Nanobody design against phage T4 intron-associated endonuclease 1

The target is intron-associated endonuclease 1 from Enterobacteria phage T4, possibly a single domain of it: MKSGIYQIKNTLNNKVYVGSAKDFEKAWKRHFKDLEKGCHSSIKLQRSFNKHGNVFECSILEEIPYEKDLIIERENFWIKELNSKINGYNIADATFG

The starting nanobody, numbered sequentially along the chain, is: QVQLQESGGGLVQAGGSLRLSCAASGSLSNAVILGWYRQAPGKQRELVAAITANGNTHYANSVKGRFTISRDNAANTVYLQMNSLKPEDTAVYYCNVKIRRNRFPIDDYWGQGTQVTVSS

The predicted pose of the binder on its target:
């Protein structure tokens, strides 16, 4: 079980969604299940999935322990570093869980 | 494993047309994106056109309305019809196929490139 910060990248345009997970594979499976059902919590990511289909690639940005303050700090770092709220699929800054 | 071979490049006068072809050595049934990129001397490789597995097409603003991407699934071939060519379209054009072989990763495959030169 690997935990930390990850991205979901649209391989057509390189825009990303940044997230955190206690278990990367479980989180990624849930994302695609939600996207396929049309009910993903990020309206930006859902719209992109609907438009382009499943052109998305998941990868690990940073493997770290799943501890509240660390996860929030590092997820926000990557959201800012990759500009994923403005030029990507994140709606808001990180919250734990 | 997929091998890609571009053809159809060459020298053409401004305003002319060319049709690029990219033949794949294997099935493209698992491709999530088929595309054409180009690279002019001293510049970075850029996306020109793409077609996704669901049939949607995408074009760089600089070529929109002039270029058309299409695919022939029976022939495992992707095409780029280039009309109203301009000198700034001069570049090496590369075929690219993105394939999902595993659940989350996507693999890129690239052709060798074909030169397109547009004279004024």
């Amino acid at each position: 079980m690997k935990s930390g910060i990850y991205q979901i990248k649209n391989t057509l345009n390189n825009k990303v969604y940044v997230g955190s997970a206690k278990d990367f594979e479980k989180a990624w499976k849930r994302h695609f299940k939600d996207l396929e059902k049309g009910c993903h919590s990020s309206i930006k990511l859902q719209r992109s999935f609907n438009k382009h289909g499943n052109v998305f690639e998941c990868s690990i940005l940073e493997e770290i322990p799943y501890e509240k303050d660390l996860i929030i700090e590092r997820e926000n770092f990557w959201i800012k570093e990759l500009n994923s709220k403005i030029n990507g699929y994140n709606i808001a800054d990180a919250t734990f869980g | 494993q997929v091998q890609l071979q571009e053809s159809g490049g060459g020298l053409v006068q401004a305003g002319g047309s060319l049709r690029l072809s990219c033949a794949a050595s294997g099935s493209l049934s698992n491709a999530v994106i088929l595309g054409w990129y180009r690279q002019a001397p001293g510049k970075q490789r850029e996306l020109v056109a793409a077609i996704t597995a669901n049939g949607n097409t995408h074009y760089a603003n600089s070529v929109k309305g002039r270029f058309t991407i299409s695919r022939d699934n029976a022939a495992n071939t992707v095409y780029l019809q280039m009309n109203s060519l301009k000198p700034e379209d001069t570049a090496v054009y590369y075929c690219n196929v993105k394939i999902r072989r595993n659940r989350f990763p996507i693999d890129d495959y690239w052709g060798q490139g074909t030169q397109v030169t547009v004279s004024s």

Every structure and effect described here comes from computational prediction, not measurement.

The first step, R100Y+F104Y in CDR3, seems to disfavor complex formation relative to the starting design. Originally, R100 hydrogen bonds to the target's N54 and to the backbone of its N54 and F56, while F104 rests against the target's W28, K29, F32 and C58. The variant cannot be placed on the target with confidence, so its contacts are unknown and neither tyrosine can be singled out. Both mutations are dropped.

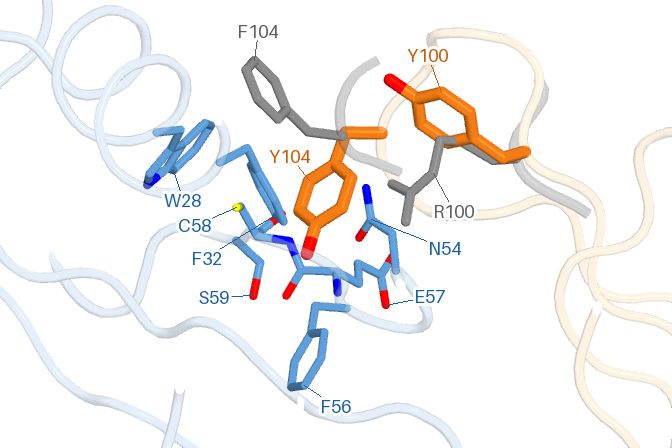
R100Y+F104Y overlaid on the earlier pose near target W28, F32, N54 and F56, with old side chains gray, new ones orange and target residues blue. These views use one predicted model apiece and draw its polar contacts as dashes; some don't hold up in repeat predictions, and the text doesn't count them.

F104W is predicted to strengthen binding. The tryptophan keeps all the phenylalanine's partners, adds packing and a hydrogen bond with the target's E25, and forms a backbone-to-backbone hydrogen bond with target C58. A larger ring with its own hydrogen bond donor probably suits this hydrophobic patch with an acidic edge. The variant becomes the working design.

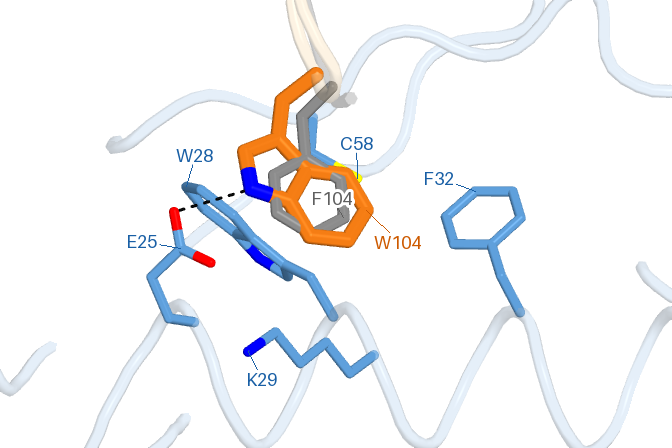
F104W with target E25, W28, K29, F32 and C58.

For N56V+H58D in CDR2, the computed verdict is beneficial. Binder position 56 gives up a hydrogen bond to the backbone of target K51 and now only grazes K51 and H52, while D58 lies against target L12 as the histidine did. An acid may be welcome near the target's lysine, but the contacts show no clear gain and the two effects cannot be separated. Both mutations are carried forward.

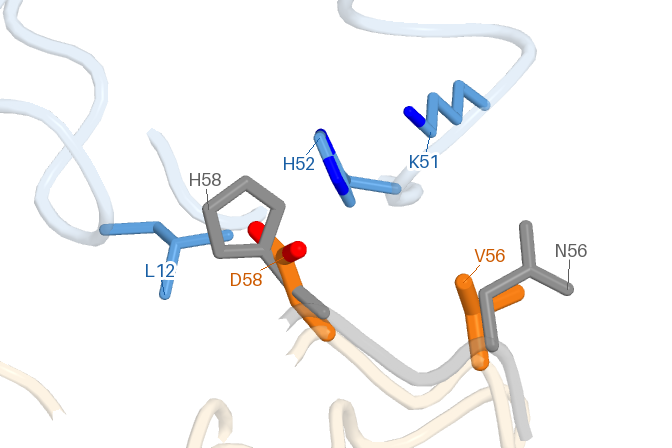
N56V+H58D with target L12, K51 and H52.

Relative to the working design, P105S in CDR3 seems to favor complex formation strongly. Proline and serine alike make only marginal contact with target E57. Elsewhere, the binder's T52, D58 and I106 lose their packing against target V55, L12 and E57, respectively. These changes do not explain the gain, though removing proline's backbone constraint may let the loop settle better between W104 and I106. S105 joins the working design.

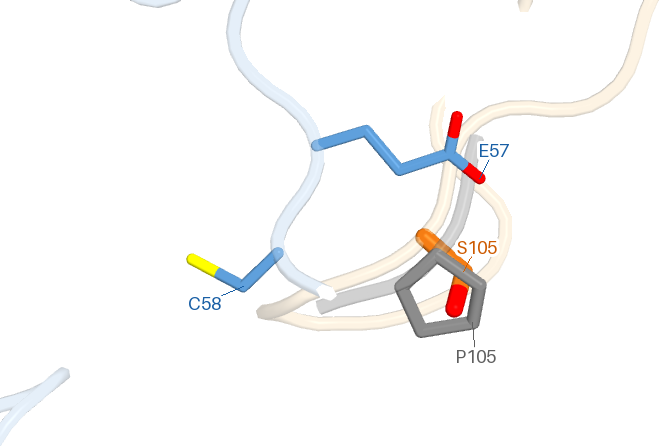
P105S with target E57 and C58.

I106F, also in CDR3, is predicted to weaken binding greatly. The isoleucine sits against the target's T11, V55 and F56 and makes a backbone hydrogen bond to E57. Phenylalanine keeps that bond but trades packing on F56 for E57, and the binder's N54 loses its bond to the backbone of target K51. The flat ring may fit poorly where a branched aliphatic side chain sat. I106 stays.

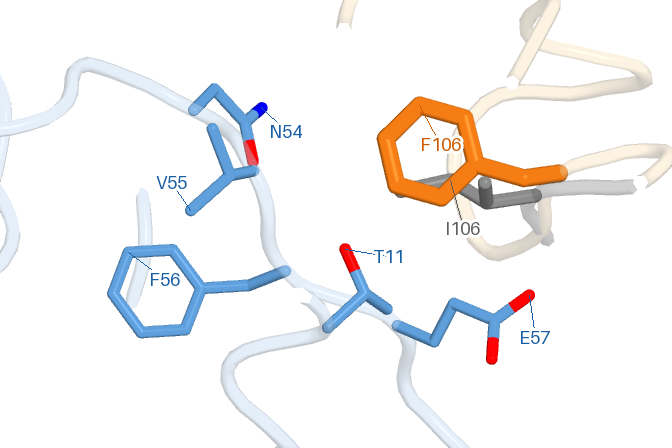
I106F with target T11, V55, F56 and E57.

The computed verdict on R100G+I106V is strongly detrimental. Glycine removes the side chain that bonds to target N54 and F56, and valine shortens the one lying against target T11, V55 and F56. No reliable pose emerges, so the loss cannot be divided between them. Neither is kept.

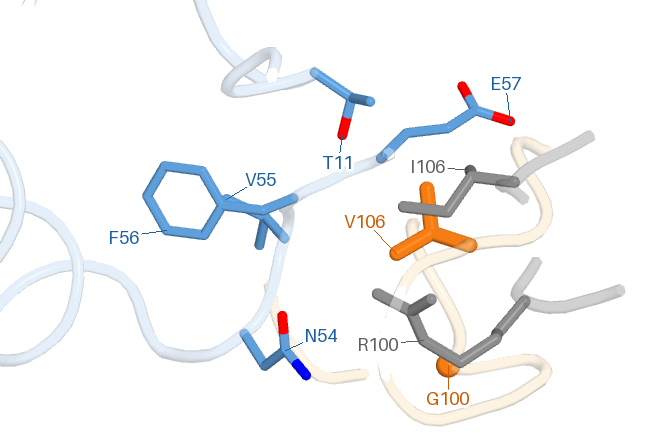
R100G+I106V with target T11, N54, V55, F56 and E57.

V56F+D58N seems to leave complex formation essentially unaffected. In the working design, V56 now rests against target K51, and the phenylalanine extends that contact to L12 and H52. Binder position 58 only brushes target L12 with either residue. The binder's T52 gains packing on target V55, while its R103 loses packing on target K29. The broader CDR2 contact brings no evident benefit, and the working design stands.

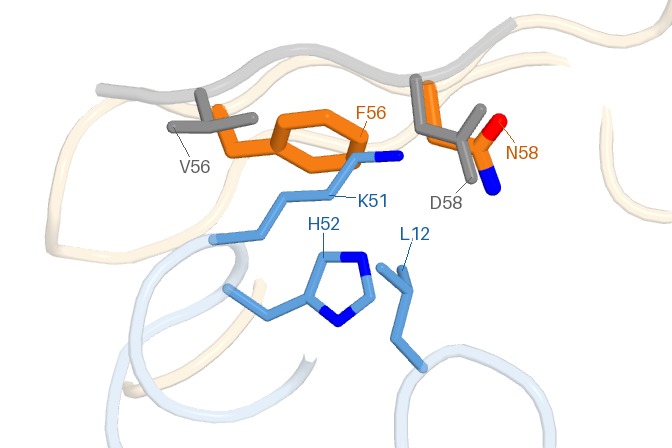
V56F+D58N with target L12, K51 and H52.

R100M is expected to weaken binding sharply. Methionine is long and flexible like arginine, but it has no charge or side-chain donors. The hydrogen bonds to target N54 and F56 give way to faint contact, suggesting that length alone is not enough here. R100 is retained.

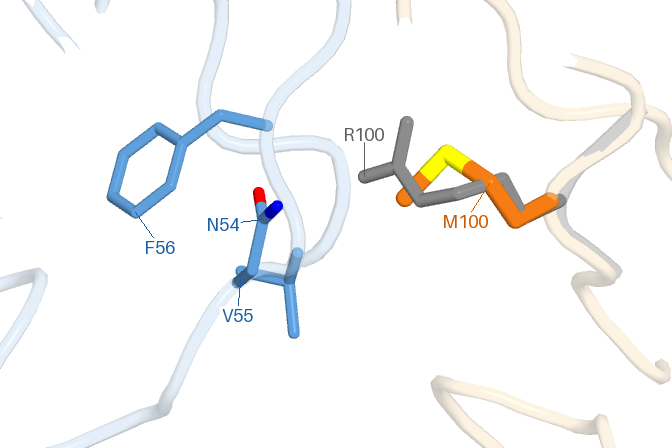
R100M with target N54, V55 and F56.

For I106H, the prediction is markedly detrimental. Histidine adds a hydrogen bond to target T11 and keeps the backbone bond to E57, but like phenylalanine it packs on T11, V55 and E57 and misses F56. The binder's R100 also loses its bond to the backbone of target F56. New packing by the binder's V32 and T52 on target V55, and by its D58 on target L12, apparently cannot make up for a poorer fit around F56. The mutation is discarded.

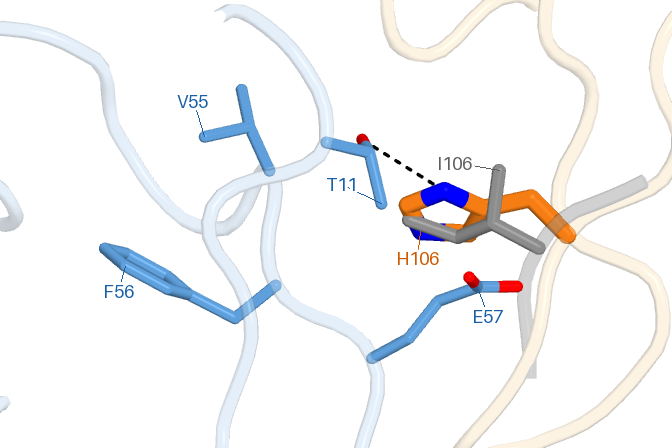
I106H with target T11, V55, F56 and E57.

Compared with the working design, V32H in CDR1 seems to disfavor complex formation strongly. The valine only skims target N54 and V55, whereas histidine hydrogen bonds to the backbone of target N54. The binder's D58 gains a salt bridge to target K51 and a hydrogen bond to H52, and its L47 meets target L12. However, binder N54 loses its bond to the K51 backbone, and I106 comes off target F56. The bulkier residue may shift the binder away from contacts that matter more than the new ones. V32 stays.

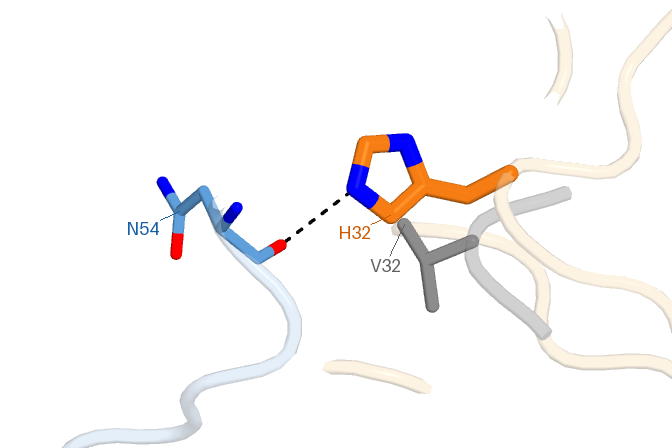
V32H with target N54.

R100S+R103I in CDR3 is predicted to weaken binding. Serine loses the arginine's hydrogen bonds and hardly reaches target N54. R103 lies against target K29, putting two positive charges close together, while the isoleucine instead meets target F32 and makes a backbone hydrogen bond to target N54. Binder D58 also gains packing on target L12. The loss is smaller than with R100M, so I103 may partly compensate, but its effect is not isolated. The pair is dropped.

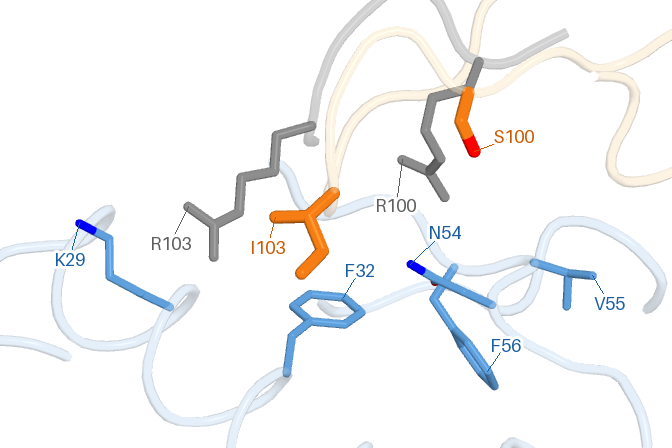
R100S+R103I with target K29, F32, N54, V55 and F56.

The computed verdict on R103K is inconsequential. Lysine keeps a positive charge near target K29 but no longer packs against it. That packing therefore appears to matter little, and the swap says nothing about the cost of the like charges. The working design keeps R103.

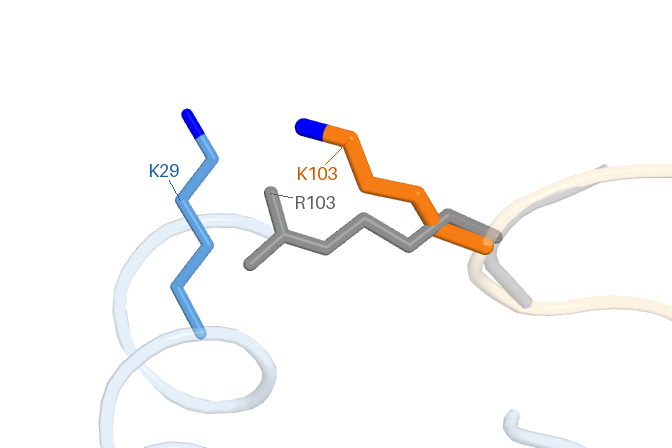
R103K with target K29.

V56L seems to make little difference to complex formation. Leucine touches target H52 as well as K51, while the binder's R103 loses its packing on target K29. As with the phenylalanine variant, extra hydrophobic bulk at binder position 56 appears tolerated but unrewarded. V56 remains.

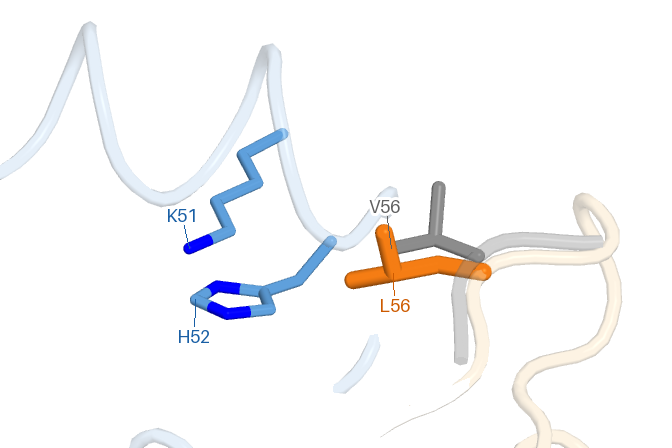
V56L with target K51 and H52.

R100Y, now on its own, is predicted to weaken binding greatly. Tyrosine hydrogen bonds to the same target groups as arginine, at N54 and the backbone of N54 and F56. But the binder's I106 slips from target V55 and F56 toward E57, and its V32 moves against V55. Matching the hydrogen bonds is evidently not sufficient, and arginine's charge or slender shape may also be needed. The mutation is not kept.

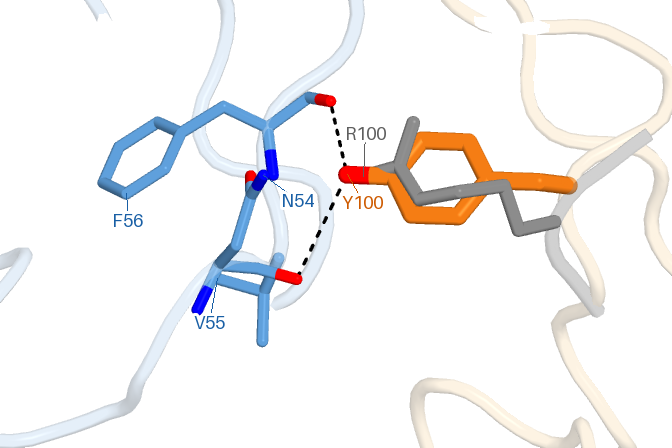
R100Y with target N54, V55 and F56.

For D58N alone, the predicted effect is negligible. Where the aspartate just grazes target L12, asparagine packs against it and hydrogen bonds to target H52. Neither these contacts nor a negative charge at this position seems to count for much. D58 stays.

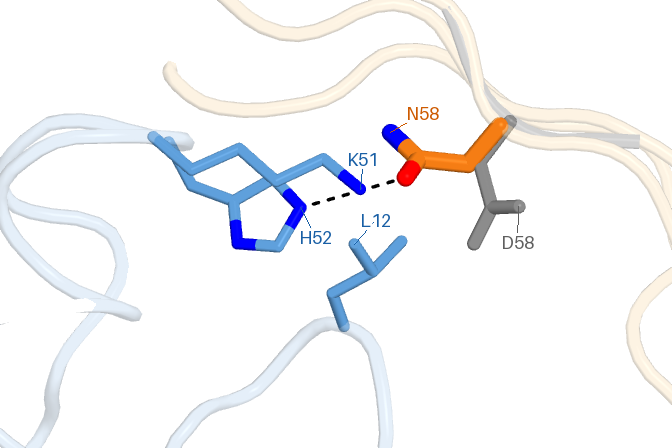
D58N with target L12, K51 and H52.

Relative to the working design, I106N seems to disfavor complex formation heavily. Asparagine keeps the backbone hydrogen bond to target E57 and rests against that residue, but loses the packing on T11, V55 and F56. The binder's V32 and T52 gain contact with target V55, and its I33 with target T11. A small polar side chain probably cannot replace isoleucine on this largely nonpolar surface, so I106 is retained.

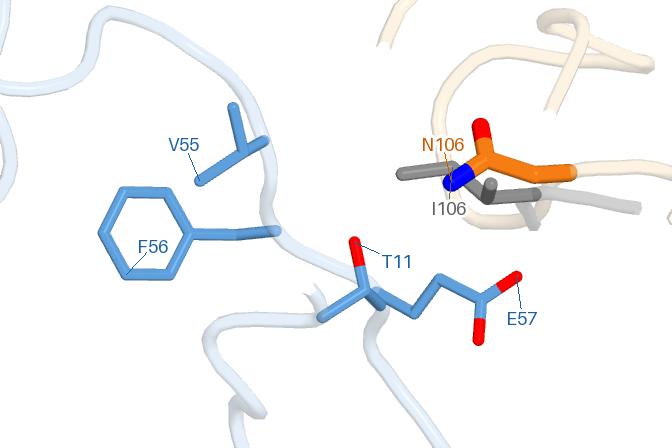
I106N with target T11, V55, F56 and E57.

The best design overall carries N56V+H58D+F104W+P105S. It has a confidently modelled interface and is predicted to bind far better than the start.

Its sequence is: QVQLQESGGGLVQAGGSLRLSCAASGSLSNAVILGWYRQAPGKQRELVAAITANGVTDYANSVKGRFTISRDNAANTVYLQMNSLKPEDTAVYYCNVKIRRNRWSIDDYWGQGTQVTVSS

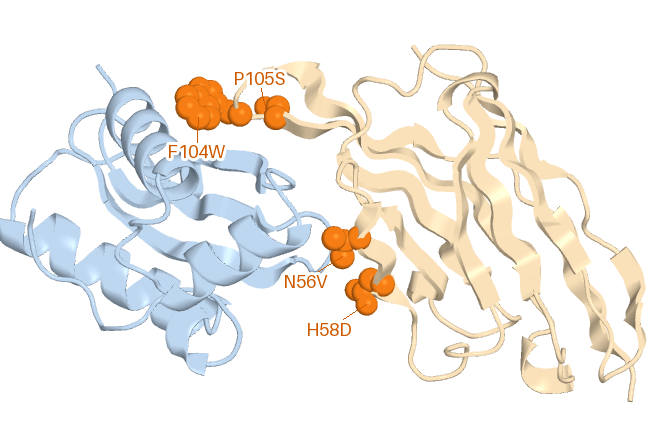
The whole final complex, with the target pale blue, the binder pale orange and the side chains that differ from the start as orange spheres.

The predictions favor a binder whose CDR3 carries the interface. Position 104 does best with tryptophan, which covers the target's W28, K29, F32 and C58 and can hydrogen bond to E25. Position 100 favors arginine, bonded to target N54 and the backbone of N54 and F56. Position 106 favors isoleucine, a branched aliphatic side chain set against target T11, V55 and F56, with its backbone bonded to E57. Serine is much preferred to proline at 105, although it hardly touches the target.

Around this core, the binder's I33 rests on target L12 and V55, its K98 on T11 and its T52 on H52, and its N54 bonds to the K51 backbone, though none of these is varied. Positions 56 and 58 do better as valine and aspartate than as the original pair, and they tolerate larger hydrophobic residues at 56 and asparagine at 58. Position 103 accepts arginine or lysine.

The predictions argue against replacing R100, against aromatic or polar residues at 106, and against histidine at 32. Extra contacts elsewhere do not appear to pay for losing the binder's hold on target F56.